Substitutions in a minibinder for a DUF3303 domain-containing protein

The target was a DUF3303 domain-containing protein from the TACK group.

Target sequence: MPTYIYFVLYKLKELSPEEEERARNEWEKITEEWPPEVRLIGVYDHAWGTEYNGIMVLESESMDSFTRFWKWFRDKVRWYVPETRTIIATKR

Starting binder: GDEEEIEDLRREIYRASPDPDVREFVDILVGFYRIAPPAEGAQNFQSILNRVDELEDFLGGSPEVMRLARRLLRRMVRALRRRARRERRRRRRR

Structure prediction before any mutation:
Amino acid sequence: MPTYIYFVLYKLKELSPEEEERARNEWEKITEEWPPEVRLIGVYDHAWGTEYNGIMVLESESMDSFTRFWKWFRDKVRWYVPETRTIIATKR
Amino acid sequence: GDEEEIEDLRREIYRASPDPDVREFVDILVGFYRIAPPAEGAQNFQSILNRVDELEDFLGGSPEVMRLARRLLRRMVRALRRRARRERRRRRRR
Repeated sequence: MPTYIYFVLYKLKELSPEEEERARNEWEKITEEWPPEVRLIGVYDHAWGTEYNGIMVLESESMDSFTRFWKWFRDKVRWYVPETRTIIATKR
Repeated sequence: GDEEEIEDLRREIYRASPDPDVREFVDILVGFYRIAPPAEGAQNFQSILNRVDELEDFLGGSPEVMRLARRLLRRMVRALRRRARRERRRRRRR
């Protein structure tokens, strides 16, 4: 069974200081509730060469688990991450 | 063929929904379809199809988008099952 790697290019909404604090607090809750079937490899801000602000790298062994995760995740972060683009690969 | 039908359904969902999250979700499904081993892919897409009603709010609560998503998933399962059968036949001949 292959390991799927997800390169999630993301855009961030410009936030007030109050909104930034809220987003940080919500991120802490998101990481506490994070499903184990999808692993967060890293978050890399200020990506060069794209229109996106950064890249989040994830991995999983299950497409089904990823689709459950994706709905949950987008519902949580949509208000400050208005756009993502996900590239899916397998390791050679 | 199956690939053309799947691409046509992706475009129909794009026309039916302007929501970037719906559009990205469909692109994620198509991405999985293109890279998955056929037997594993068919099994996973069948599982997603079996619970597609749980995605209704994520898909904007749209009956048209739900109908198209079910059709897309059914076509993907069918195509992957055909491909898996062809692979088993080739292995048995060796």

Every structure and effect on binding here was computed, so each is presumably a reasonable guess, and none is a measurement.

The first binder mutant, E24D/N44D, improved predicted binding and became the baseline. In binder helix 2, the shorter D24 gave up contact with target W70 but kept hydrogen bonds to T84 and T86 on a target strand. In helix 3, D44 stayed against target M63 but lost a hydrogen bond to the target backbone. Aspartate may have fitted the strand better, though either substitution could have been responsible.

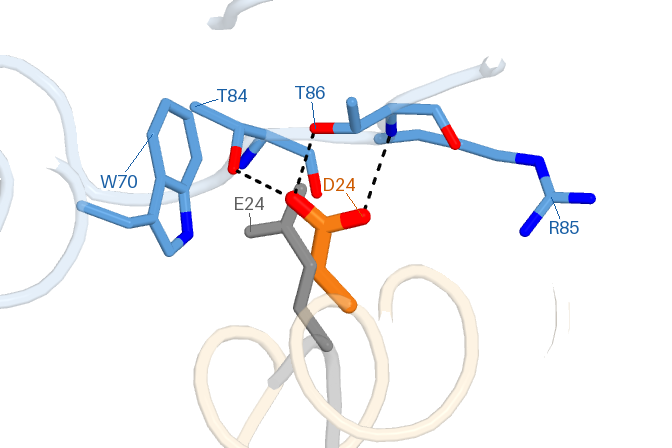
E24D is shown with the old side chain gray, the new one orange, and target W70, T84, R85 and T86 blue. In every panel, a dashed line is a polar contact in that particular model; the text follows the consensus of the predictions, so the two can differ.

With D44E/R51N/F58D, predicted affinity decreased sharply. Along binder helix 3, E44 gained hydrogen bonds and D58 formed a salt bridge with target R74. Those gains apparently could not replace R51's bonds to target D64 and T67 and the ring of F58, which had rested against target K71 and R74.

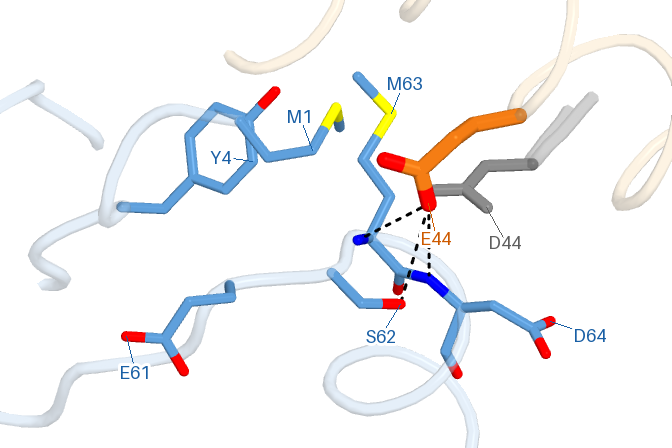
D44E is shown with target S62, M63 and D64.

D21E/D24S reduced predicted binding. Binder E21 preserved the salt bridges to target R74 and R78, while S24 bonded to target T84 but no longer to T86. Serine may have been too short to hold both threonines.

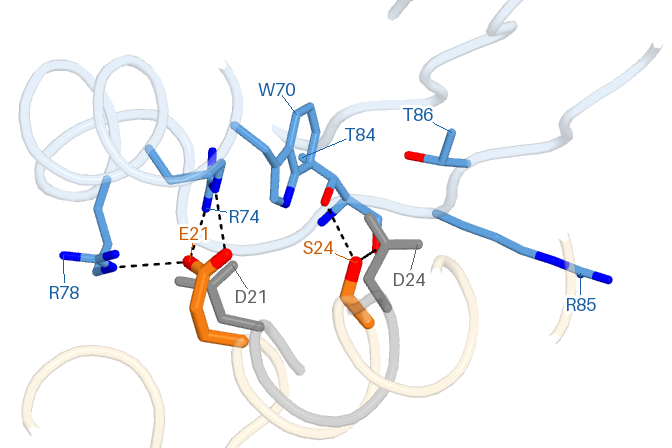
D21E/D24S is shown with target R74, R78, T84 and T86.

Next came D21P/I28E, and predicted binding was greatly reduced. The binder could not be placed reliably, so the new contacts were unknown. Proline removed the charge that had paired with target R74 and R78, and glutamate put a charge where isoleucine had met the hydrophobic target residues F66, W70 and I88. Either could have been costly.

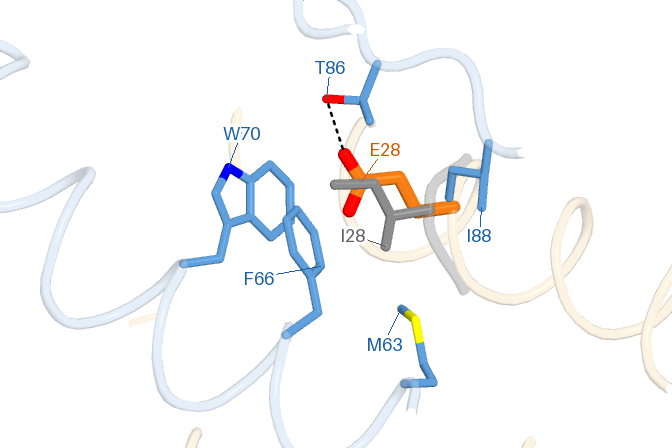
I28E is shown with target F66, W70, T86 and I88.

E40N/D44S left predicted binding essentially unchanged and was not kept. Binder E40 had no stable contact in this baseline, and N40 only grazed the target. S44 lay against target M63 as aspartate had, suggesting that neither negative charge was essential.

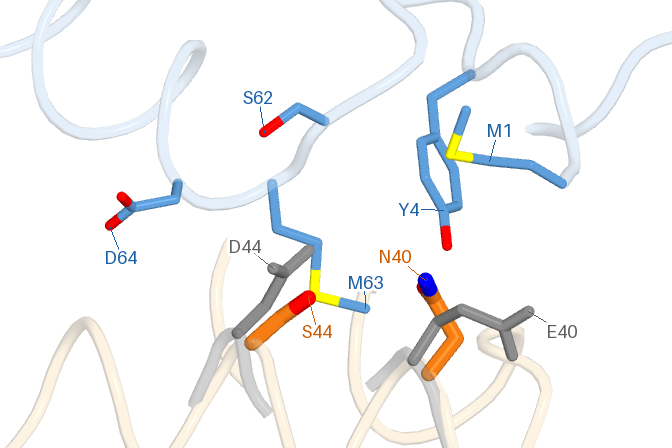
E40N/D44S is shown with target M1, Y4 and M63.

For R51S/L55V/F58D, predicted affinity fell steeply. Binder S51 lost arginine's bonds to target D64 and T67, and neighboring binder S47 also let go of D64. V55 made no lasting contact, and D58 touched target K71 but not R74. The shorter side chains probably loosened helix 3 from the target helix.

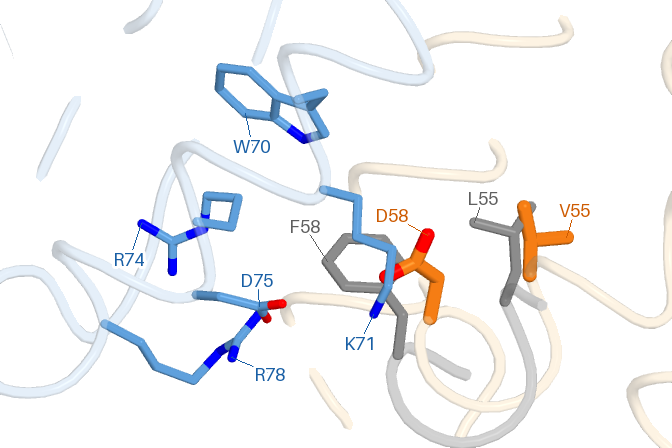
L55V/F58D is shown with target W70, K71 and R74.

E54I/L55I greatly reduced predicted binding. These helix 3 positions had at most glancing target contacts before and after, which explained little. Elsewhere, binder D21 lost its salt bridge to target R74 while binder D57 gained contacts, so a shifted pose may have been to blame.

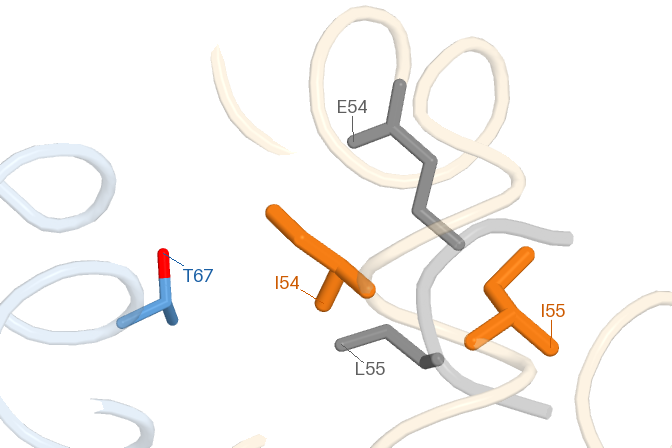
E54I/L55I is shown near target T67, with the old binder laid onto the new pose.

Predicted affinity under A36F/F45R decreased. In the binder loop, F36 touched target M63 just as alanine had, but R45 lost phenylalanine's contact with that methionine. Binder I35 and P37 also parted from target T90 and P2, respectively, suggesting disturbed packing around the loop.

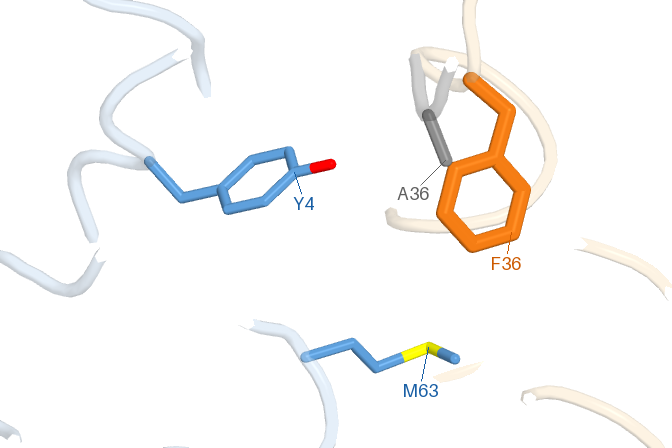
A36F is shown with target Y4 and M63.

D24T/I48N brought a large decrease in predicted affinity. Binder T24 lost the hydrogen bonds to the target strand. In helix 3, N48 touched target M63 and bonded to T67, replacing isoleucine's packing against target D64 and T67. That new bond apparently did not cover the losses.

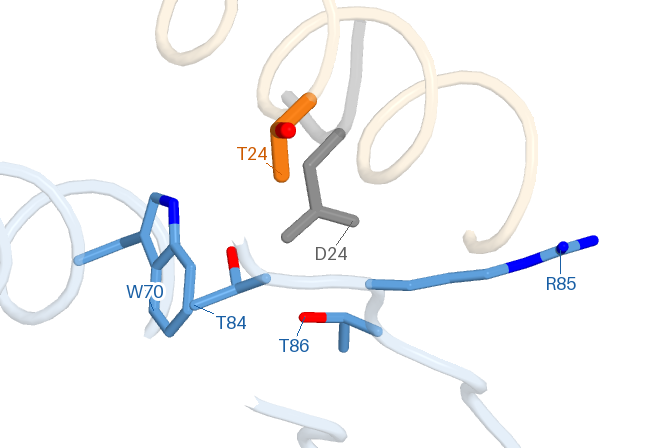
D24T is shown with target W70, T84, R85 and T86.

With D24S/I28V, predicted binding was much reduced. Binder S24 only brushed the target strand, and V28 retained target F66, T86 and I88 but no longer reached W70. Shrinking both side chains probably weakened the hold of helix 2.

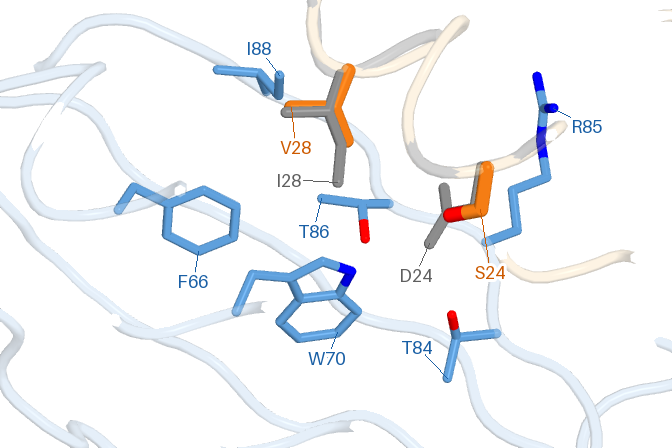
D24S/I28V is shown with target F66, W70, T84, T86 and I88.

D24T/L29I lowered predicted affinity sharply. Binder position 29 skimmed target T67 with either side chain, while T24 leaned on target W70 and made no hydrogen bonds to the strand. Losing aspartate, whose carboxylate can accept several hydrogen bonds, seemed the likelier cause.

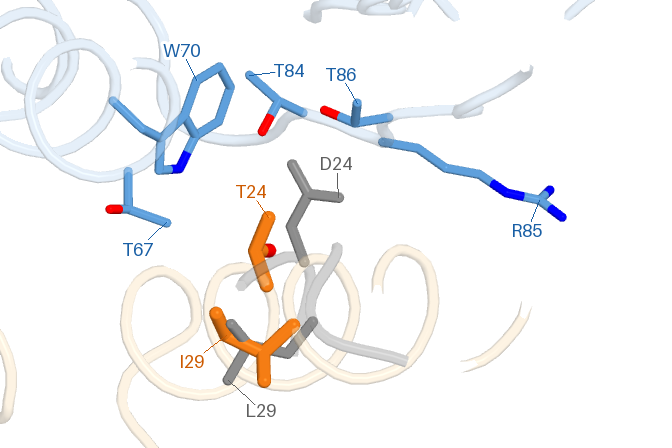
D24T/L29I is shown with target T67, W70, T84 and T86.

I28Q/R75A/M76Q increased predicted affinity, and all three substitutions entered the baseline. Binder Q28 lost contact with target F66 but stayed against W70, T86 and I88, adding a hydrogen bond to T86. An uncharged amide plausibly suited this partly polar site. Binder positions 75 and 76, in helix 4, had no stable target contact before or after, but could have contributed indirectly.

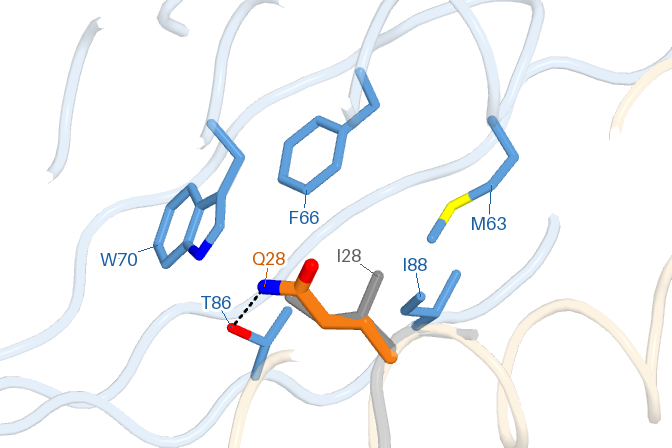
I28Q is shown with target F66, W70, T86 and I88.

Against that baseline, D21E/D24Q greatly reduced predicted binding. Binder E21 again kept its salt bridges, but Q24 held only target T84, and binder Q28 lost its packing against target T86. This pointed once more to the value of engaging T86.

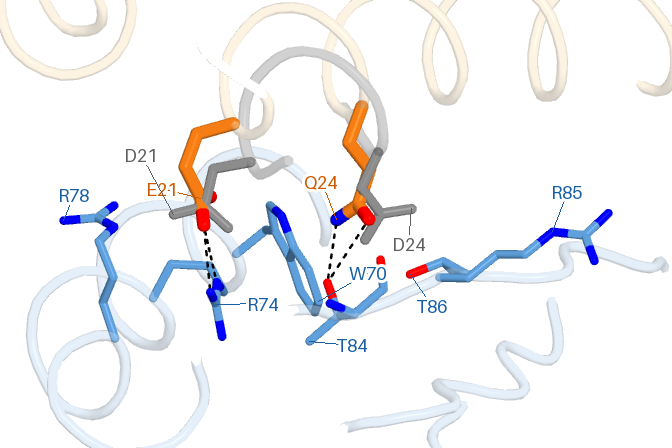
D21E/D24Q is shown with target R74, R78, T84 and T86.

With F45L/F58L, predicted binding improved, and this mutant became the baseline. Binder position 45 by then had no persistent target contact, and leucine added none. L58 kept target K71 and R74 and also reached W70, while binder D44 gained a hydrogen bond to target S62. Leucine may have let helix 3 settle more snugly, although neither substitution was tested alone.

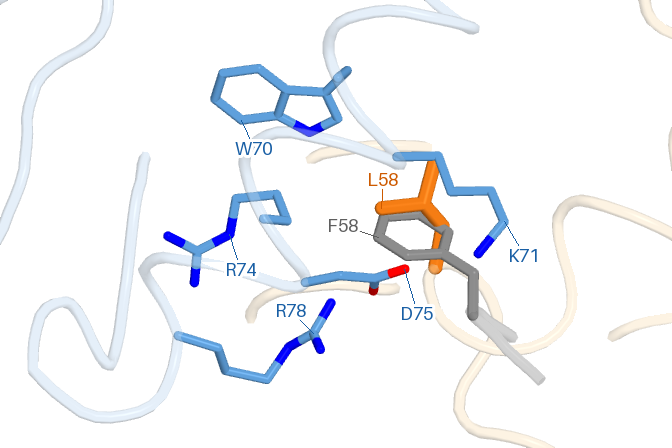
F58L is shown with target W70, K71 and R74.

Q28M/I35Y decreased predicted affinity. Binder M28 regained target F66 but gave up the hydrogen bond to T86. At the end of helix 2, I35 had nestled among target Y4, I88, A89 and T90, whereas Y35 only grazed T90, perhaps because its ring was too bulky.

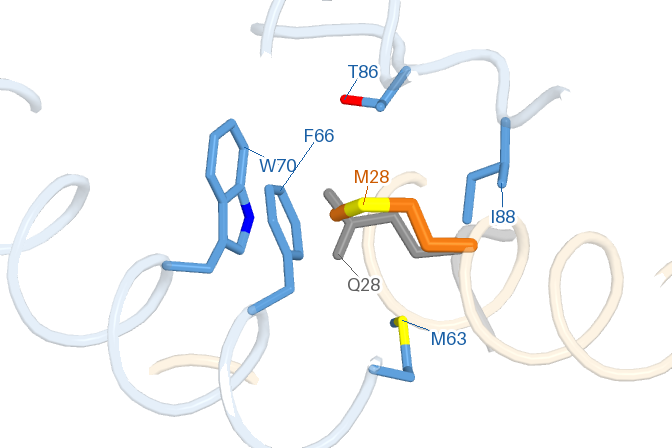
Q28M is shown with target F66, W70, T86 and I88.

For D27E/Q28E, predicted binding was strongly reduced. Binder E27 lost aspartate's salt bridge to target R85. E28 still bonded to target T86 but left W70, and binder D24 released target T84. A charge beside hydrophobic residues, the lost salt bridge, or both may have unsettled helix 2.

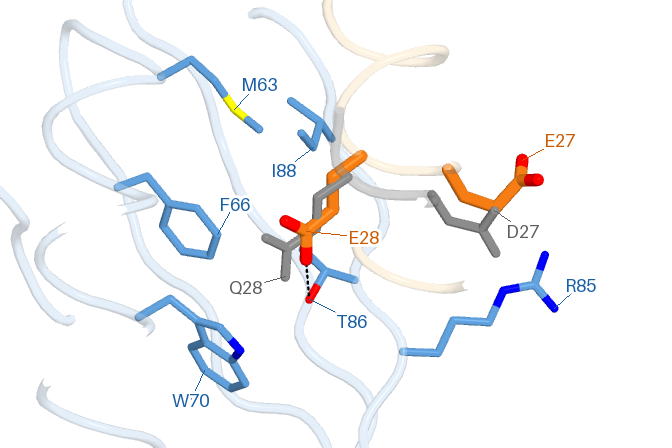
D27E/Q28E is shown with target W70, R85, T86 and I88.

The best design overall carried E24D/I28Q/N44D/F45L/F58L/R75A/M76Q, and its predicted binding was greatly improved over the start, with a confidently modelled interface.

Its sequence was: GDEEEIEDLRREIYRASPDPDVRDFVDQLVGFYRIAPPAEGAQDLQSILNRVDELEDLLGGSPEVMRLARRLLRAQVRALRRRARRERRRRRRR

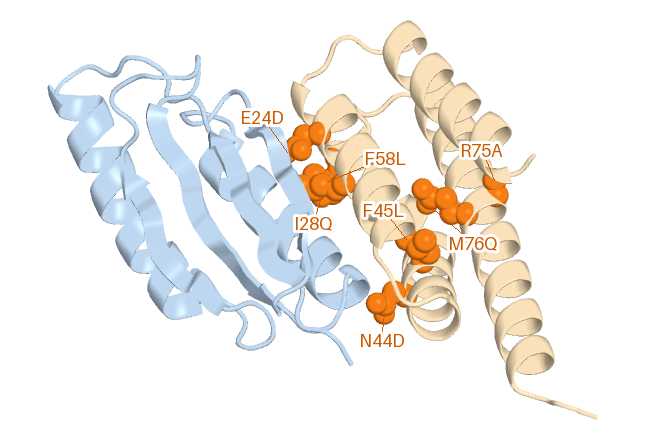
The whole complex is shown with the target pale blue, the binder pale orange, and side chains that differ from the start as orange spheres.

Because substitutions always came together, the lessons for single positions remained inferences. On binder helix 2, the predictions favored aspartate at 24 to bond with target T84 and T86, an acid at 21 facing target R74 and R78, and aspartate at 27 facing target R85. They favored glutamine at 28, which both packed and hydrogen bonded, and retained hydrophobic F32 and I35 beside target Y4. On binder helix 3, they favored isoleucine at 48 and arginine at 51 around target D64, with leucine at 58 against target W70, K71 and R74. Binder positions 40 and 44 appeared tolerant of other polar side chains.

The predictions disfavored binders with serine, threonine or glutamine at 24, glutamate at 28, tyrosine at 35, asparagine at 48, a short polar residue at 51 or aspartate at 58. Their most consistent preference was for keeping the hydrogen bonds between binder D24 and the target strand.